The binder, an antibody Fv, covers a strongly acidic surface of bacterial acyl carrier protein, formed by helices and their connecting loops.

Target: MSDQEILDKLRTILHDTFEIEVTRVTPEAQLFADLDLDSIDAVDLAIQLQKLTGKRIQPQDFKDIRSVADVISAVHRLMAV

Starting design: VH: QVQLQESGPGLVKPSETLSLTCTVSGFTDSHYGVHWVRQAPGKGLEWLGVIRTRRRPYYNTPFTSRLTISVDTSKNQFSLKLSSVTAADTAVYYCARKGRSNDEHWGQGTLVTVSS VL: EIVLTQSPDFQSVTPKEKVTITCRASQSVSKYLHWYQQKPDQSPKLLIKHGSELMSGIPSRFSGSGSGTDFTLTINSLEAEDAATYYCQQYYNEPYTFGQGTKLEIK

Structure prediction before any mutation:
């Protein structure tokens, strides 16, 4: 999947799961600071990403994730395997 | 199971404030939005605004000066206040909740009539 | 503000026939367009989300298509219980506006 395809799917996940407006989800947006997510929400997001990729999500995969771009990169890493 | 119920006075006098409560039960989501929608008799649906967890409400443009949407999270109660009402504000008022897993639930609606 | 225009406003239809309702947005809403059914004295019921995703428990005779600005709701082989008013709503950008509605009656 391309970066844009991943971004589009992530926009859907954030919109449907957390009521985050589609236009607020940019690659630069910070998950906690800009999109108002918390640590409990991070668990829910990981579940949705596991459904998207078909891959198990390890804690290591989310260790340094702060922005939407970081999520996109993590999805790329998961799909490359 | 998620349930929503609108309540409030059925009759409000012109120039006064319409005040409604939406009581929500049966959900545990950490993130959700409660949307308010109204429908004048014989007319279409009109989106009024939304309040989301930990965020300020957003109001549809015609209502920004008159509408207040708020929440008491300890009671799972959502409030709508519409000031300076006229006969044009006579409508059935709905609250609707949208949360994770694409669930969407609507209340039954409550008719508010603005009349002397 | 994104304006949604539905067509037709009203249609009287014979049972078992196909019904097509359109919704046109004044600007692209991507896939973020939902269809609702409202029967008299009832709250709206979500039929289709994201232009084409049929909600659980909705009969398969309902389908949706489109993206961007042009969307279609189709009812294949109309049933008497489908007499209702149908609304599109965009969820792309606030305010989340509705179309004006399409009323279907059974002949």
């Amino acid at each position: 999947m391309s970066d844009q395809e991943i971004l589009d799917k992530l926009r859907t996940i954030l919109h449907d799961t957390f009521e985050i407006e589609v236009t607020r989800v940019t690659p630069e947006a910070q998950l906690f600071a800009d999109l108002d997510l918390d640590s409990i929400d991070a668990v829910d997001l990981a579940i949705q990403l596991q459904k998207l990729t078909g891959k198990r999500i390890q804690p290591q995969d989310f260790k340094d994730i702060r922005s939407v771009a970081d999520v996109i990169s993590a999805v790329h890493r998961l799909m490359a395997v | 199971q998620v349930q929503l119920q609108e309540s409030g006075p059925g009759l409000v006098k012109p120039s006064e404030t319409l005040s409604l409560t939406c009581t929500v039960s049966g959900f545990t989501d950490s993130h959700y939005g409660v949307h308010w929608v109204r429908q004048a008799p014989g007319k279409g649906l009109e989106w009024l605004g939304v309040i989301r967890t930990r965020r300020r409400p957003y109001y549809n443009t015609p209502f920004t000066s008159r509408l207040t949407i708020s929440v008491d999270t300890s009671k799972n109660q959502f409030s709508l206040k519409l000031s300076s009402v006229t006969a044009a504000d006579t409508a059935v008022y709905y609250c609707a909740r949208k949360g994770r897993s694409n669930d969407e639930h609507w209340g039954q609606g409550t008719l508010v009539t603005v009349s002397s | 503000e994104i304006v949604l225009t539905q067509s037709p406003d009203f249609q009287s239809v014979t049972p078992k026939e196909k019904v097509t309702i359109t919704c046109r947005a004044s600007q692209s809403v991507s896939k973020y367009l939902h269809w609702y059914q409202q029967k008299p004295d009832q709250s709206p019921k979500l039929l289709i989300k994201h232009g084409s995703e049929l909600m659980s428990g909705i009969p398969s005779r309902f389908s949706g298509s489109g993206s961007g600005t042009d969307f279609t709701l189709t009812i294949n082989s109309l049933e008497a219980e489908d007499a209702a008013t149908y609304y599109c709503q965009q969820y792309y950008n606030e305010p989340y506006t509705f179309g004006q509605g399409t009323k279907l009656e059974i002949k």

Every structure here, like every gain, loss or tie, is estimated by computation rather than measured. Numbering is sequential along each chain, and residues without a heavy-chain or light-chain label belong to the target. Each mutant is compared with its parent, the best design so far.

Initially, heavy-chain arginines pair with Glu19, Glu21, Asp36, Asp38, Asp41 and Asp44, while light-chain tyrosines rest against His15, Val22 and Thr23.

Q: What does heavy-chain H31S/R52K do?

A: Predicted binding is essentially unchanged, so the parent stays. The short serine gives up hydrogen bonds to Asp41 and the Phe18 backbone. The lysine still holds the Glu19 backbone but lacks arginine's salt bridges to Glu19 and Glu21, suggesting that these are dispensable here.

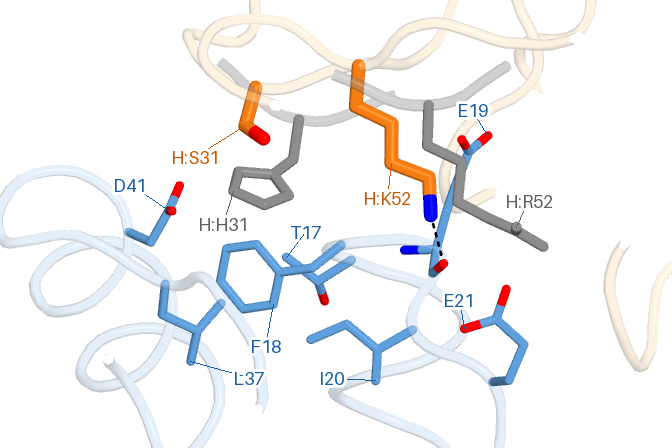
Heavy-chain H31S/R52K is shown near Phe18, Glu19 and Asp41, with old side chains gray, new ones orange and target residues blue. The close-ups each come from a single predicted structure, whose polar contacts are dashed; the text follows the consensus of the predictions, so the two can differ.

Q: How does heavy-chain H31R/R55G/G99D fare?

A: It roughly ties with the parent and is not kept. In an altered pose, the new arginine pairs with Asp41 and Asp44, the glycine forfeits salt bridges to Glu21 and Asp36, and the aspartate finds no lasting partner. Gains and losses may cancel.

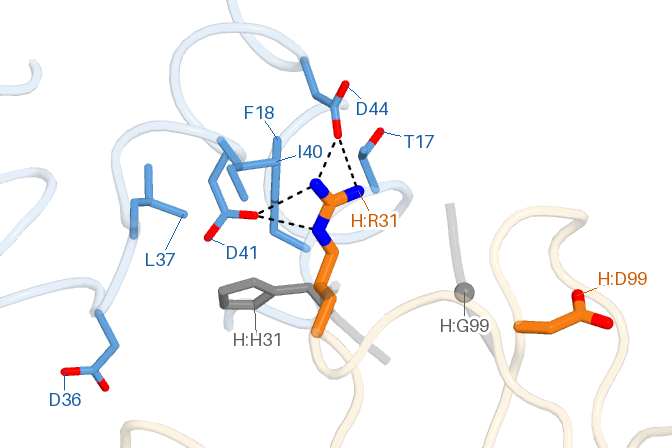
Heavy-chain H31R/G99D appears with Thr17, Phe18, Asp41 and Asp44.

Q: What about heavy-chain G33T/R54A with light-chain Y32R?

A: The calculation strongly disfavors it. The replacements remove an arginine that paired with Asp38 and Asp41 and a tyrosine that met Thr12, His15 and Val22, while adding bulk near Glu19. The mutant cannot be placed reliably, leaving the cause uncertain.

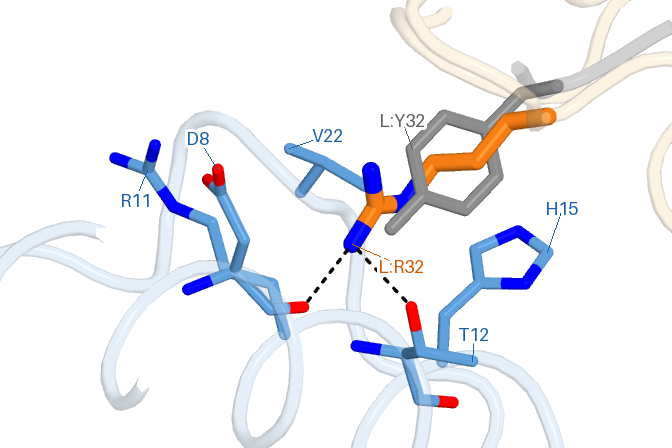
Light-chain Y32R is drawn with Thr12, His15 and Val22.

Q: How does heavy-chain G33E/R52S compare?

A: It is far inferior by the score, and its position on the target is unresolved. It removes the arginine that paired with Glu19 and Glu21 and puts an acid near Glu19, so repulsion is plausible. Both mutants replacing heavy-chain Gly33 fare badly, which may also indicate limited room.

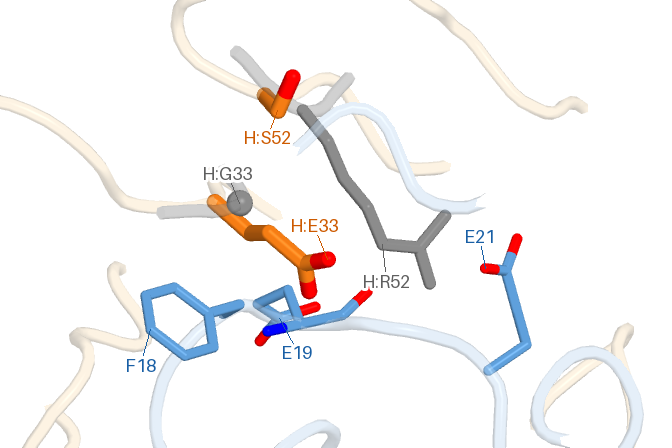
Heavy-chain G33E/R52S is overlaid on the parent's pose beside Phe18, Glu19 and Glu21.

Q: What does light-chain Y96R do?

A: Predicted binding is greatly improved, and this mutant becomes the parent. In CDR-L3, the tyrosine only grazed Glu21, whereas the arginine hydrogen-bonds to His15. Its long, positive side chain, rich in hydrogen-bond donors, probably suits this acidic neighborhood. The gain comes even though heavy-chain Arg54 loses its salt bridges.

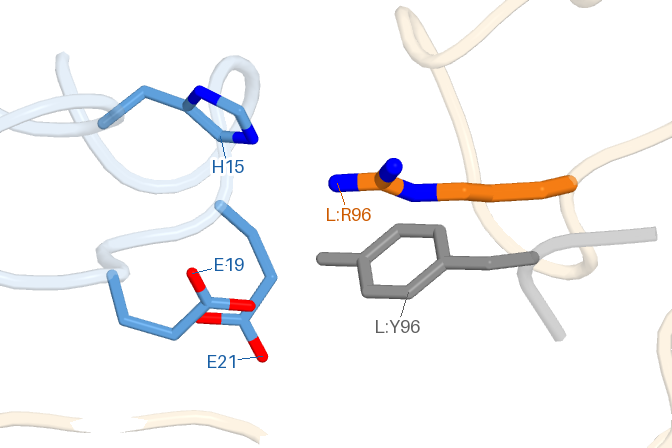
Light-chain Y96R is shown with His15, Glu19 and Glu21.

Q: What follows from heavy-chain Y32L with light-chain G51A/E94R?

A: Predicted binding is reduced. The arginine turns a like-charge encounter with Glu21 into a salt bridge, though it lies near Arg24, and neither leucine nor alanine engages the target. The binder also moves, and heavy-chain Arg52 loses its bonds to Glu19, perhaps outweighing the new pair.

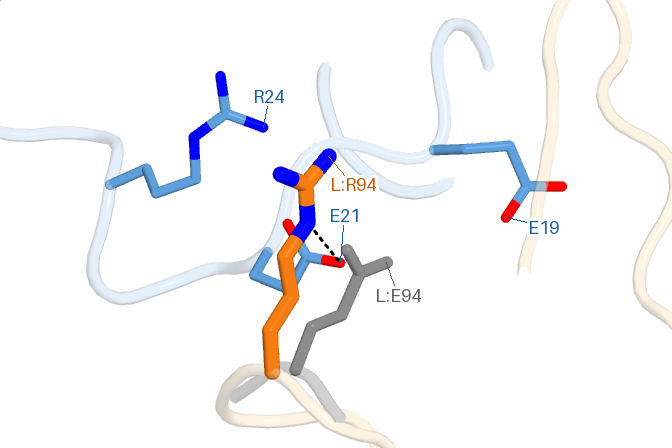
Light-chain E94R appears near Glu21 and Arg24, with the parent overlaid on the new pose.

Q: How does light-chain Y91T/N93D fare?

A: It is favored by the calculation and becomes the parent. The threonine keeps tyrosine's contact with His15 and hydrogen-bonds to it, while the aspartate hydrogen-bonds to Thr23, which asparagine scarcely reached. The binder resettles, letting the backbone of heavy-chain Gly33 bond to Glu19. Short polar side chains seem to fit here, though neither can be credited alone.

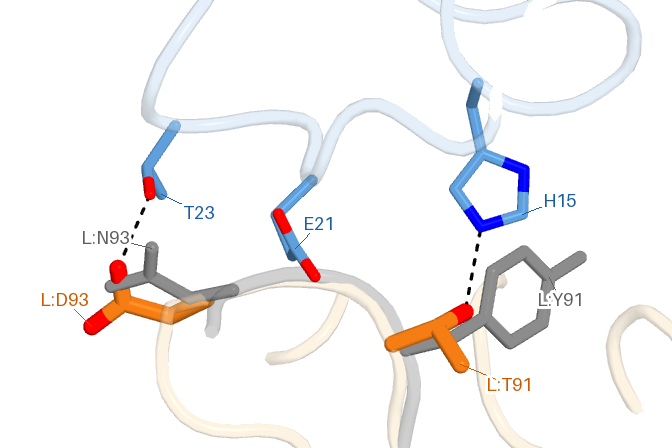
Light-chain Y91T/N93D appears near His15 and Thr23, with the parent overlaid on the new pose.

Q: What about heavy-chain K98H with light-chain T91K/D93S?

A: By the score, it is far inferior. The histidine trades a hydrogen bond to the Asp16 backbone for one to Glu19, the new lysine bonds to His15 through its backbone, and the serine lets go of Thr23. Disturbing these polar anchors, along with the pose, may explain the drop.

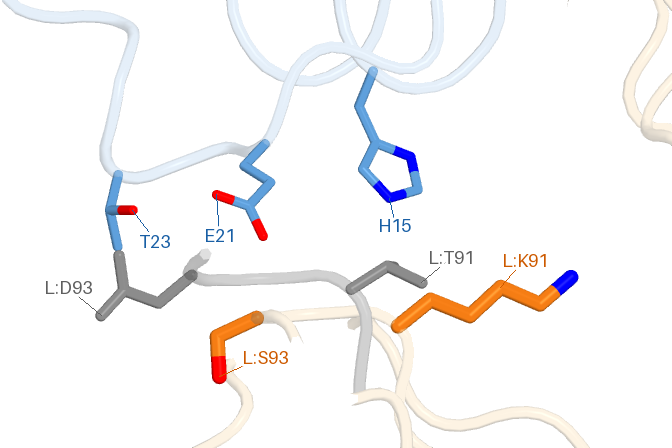
Light-chain T91K/D93S is drawn with His15, Glu21 and Thr23.

Q: How does heavy-chain R55G/Y58S with light-chain R96K compare?

A: Predicted binding is sharply reduced. The glycine loses Asp36 and the salt bridges to Asp38 and Asp41, and the serine loses Arg24. In the changed pose, the lysine reproduces neither arginine's salt bridge to Glu21 nor its bond to the Glu19 backbone, so charge alone may not suffice.

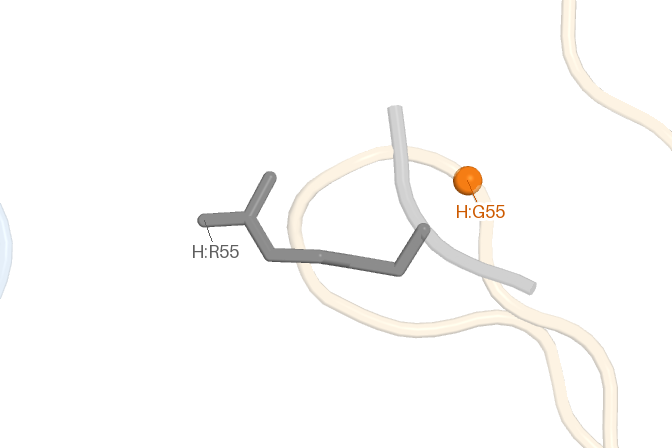
Heavy-chain R55G is shown with the parent overlaid on the new pose and no target residue near enough to draw.

Q: What does heavy-chain Y58F do?

A: The calculation disfavors it. The tyrosine in CDR-H2 lay against Arg24 and hydrogen-bonded to it, and phenylalanine does neither. Since only the hydroxyl is removed, that group probably secures the contact in this parent.

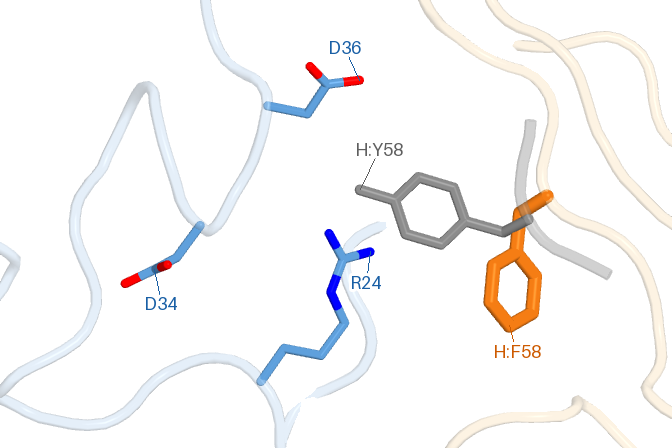
Heavy-chain Y58F appears with Arg24, Asp34 and Asp36.

Q: And heavy-chain R56I?

A: The effect is about neutral, and the parent stays. The isoleucine loses a backbone hydrogen bond to Asp36 but removes a positive charge near Arg24, which may compensate.

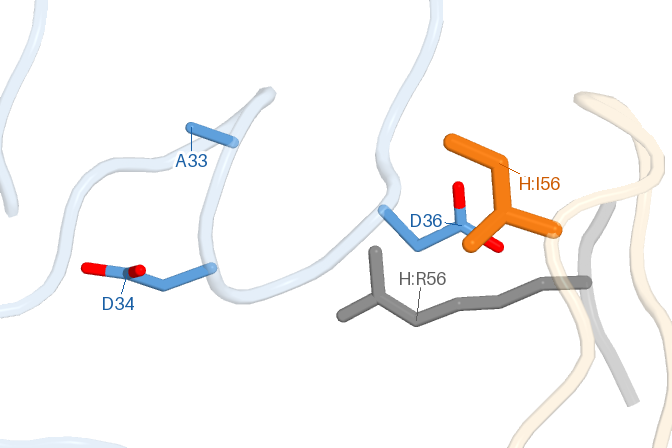
Heavy-chain R56I is drawn with Ala33, Asp34 and Asp36.

Q: How does light-chain D93S/R96F fare?

A: It is heavily disfavored by the calculation. The serine drops the hydrogen bond to Thr23, the phenylalanine cannot replace arginine's bonds to Glu19 and Glu21, and the binder moves. This fits the earlier preference for arginine over an aromatic ring, although both replacements may contribute.

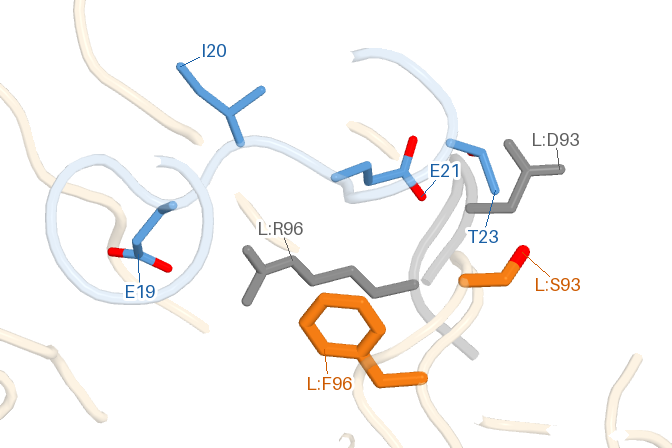
Light-chain D93S/R96F is shown with Glu19, Glu21 and Thr23.

Q: What follows from heavy-chain H31K/R52K with light-chain E94R?

A: This mutant is superior by the score and becomes the parent. Heavy-chain Lys31 makes a salt bridge to Asp44 where histidine made a hydrogen bond, and heavy-chain Lys52 exchanges a salt bridge with Asp41 for a bond to the Phe18 backbone. Light-chain Arg94 pairs with Glu21, whereas glutamate paired with Arg24. Better charge matching is a plausible reason, but E94R also appeared in a disfavored mutant, so its value may depend on context.

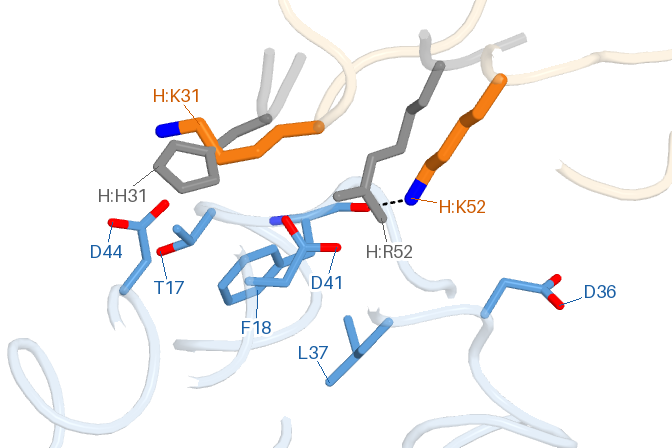
Heavy-chain H31K/R52K appears with Phe18, Asp41 and Asp44.

Q: What about heavy-chain K31R/K52R with light-chain R94S?

A: Predicted binding hardly changes, and the parent is retained. Heavy-chain Arg31 pairs with Asp38 and Asp41 instead of Asp44, and heavy-chain Arg52 also reaches Asp41. The serine touches Glu21 without a salt bridge. The acidic surface apparently offers alternative pairings of similar worth.

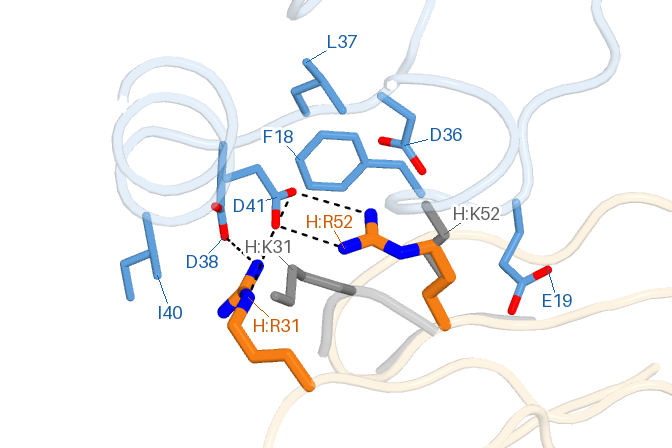
Heavy-chain K31R/K52R appears near Phe18, Asp38 and Asp41, with the parent overlaid on the new pose.

Q: How does heavy-chain Y32V/H35I with light-chain Y32N compare?

A: It is markedly inferior by the score. Valine and isoleucine both lose contact with Glu19. The asparagine hydrogen-bonds to His15 but gives up tyrosine's hold on Thr12 and Val22, and the pose changes. Loosening both chains at once probably accounts for the large drop.

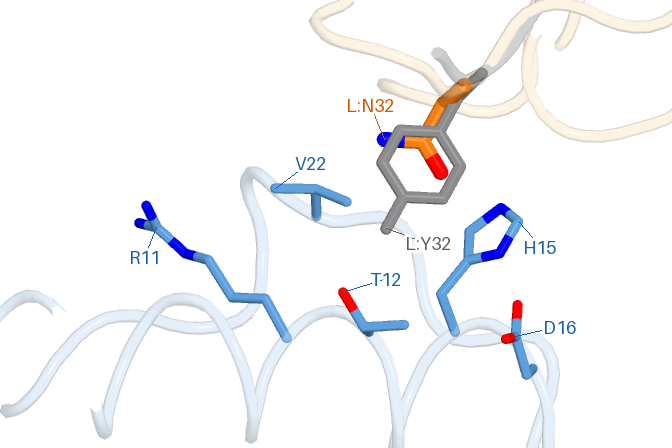
Light-chain Y32N is drawn with Thr12, His15 and Val22.

The best design overall carries heavy-chain H31K/R52K and light-chain Y91T/N93D/E94R/Y96R. Its interface is modelled with confidence, and its predicted binding is far better than at the start.

Final design: VH: QVQLQESGPGLVKPSETLSLTCTVSGFTDSKYGVHWVRQAPGKGLEWLGVIKTRRRPYYNTPFTSRLTISVDTSKNQFSLKLSSVTAADTAVYYCARKGRSNDEHWGQGTLVTVSS VL: EIVLTQSPDFQSVTPKEKVTITCRASQSVSKYLHWYQQKPDQSPKLLIKHGSELMSGIPSRFSGSGSGTDFTLTINSLEAEDAATYYCQQTYDRPRTFGQGTKLEIK

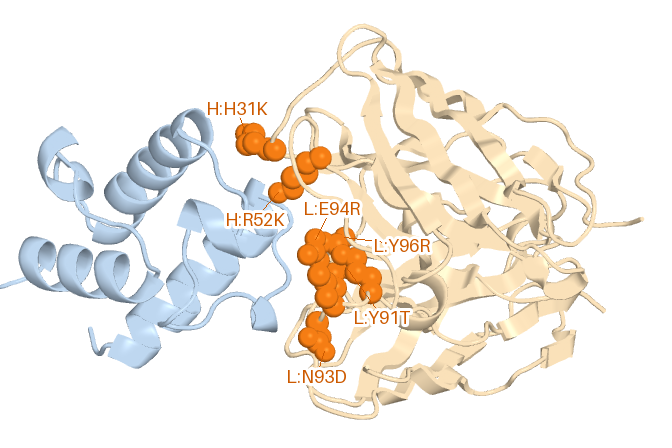
The final complex shows the target in pale blue, the binder in pale orange and the replaced side chains as orange spheres.

The predictions favor a binder that meets this target's acids with well-placed positive charges and hydrogen bonds. The clearest preference is for arginine at light-chain 96, facing Glu21. Tyrosine also outperforms phenylalanine at heavy-chain 58, although its Arg24 contact is absent from the final model.

Evidence from combined replacements supports short polar side chains at light-chain 91 and 93, threonine for His15 and aspartate for Thr23, and tyrosine at light-chain 32. It also supports heavy-chain Tyr32, Gly33 and His35 around Glu19, and heavy-chain Lys98 at the Asp16 backbone. Heavy-chain Arg55 engages Asp38 and Asp41 in the final pose, while heavy-chain 31 and 52 appear to accept either lysine or arginine.

The predictions disfavor combinations that enlarge heavy-chain Gly33, strip away the polar partners of Glu19 or Thr23, or replace light-chain Arg96, even with lysine.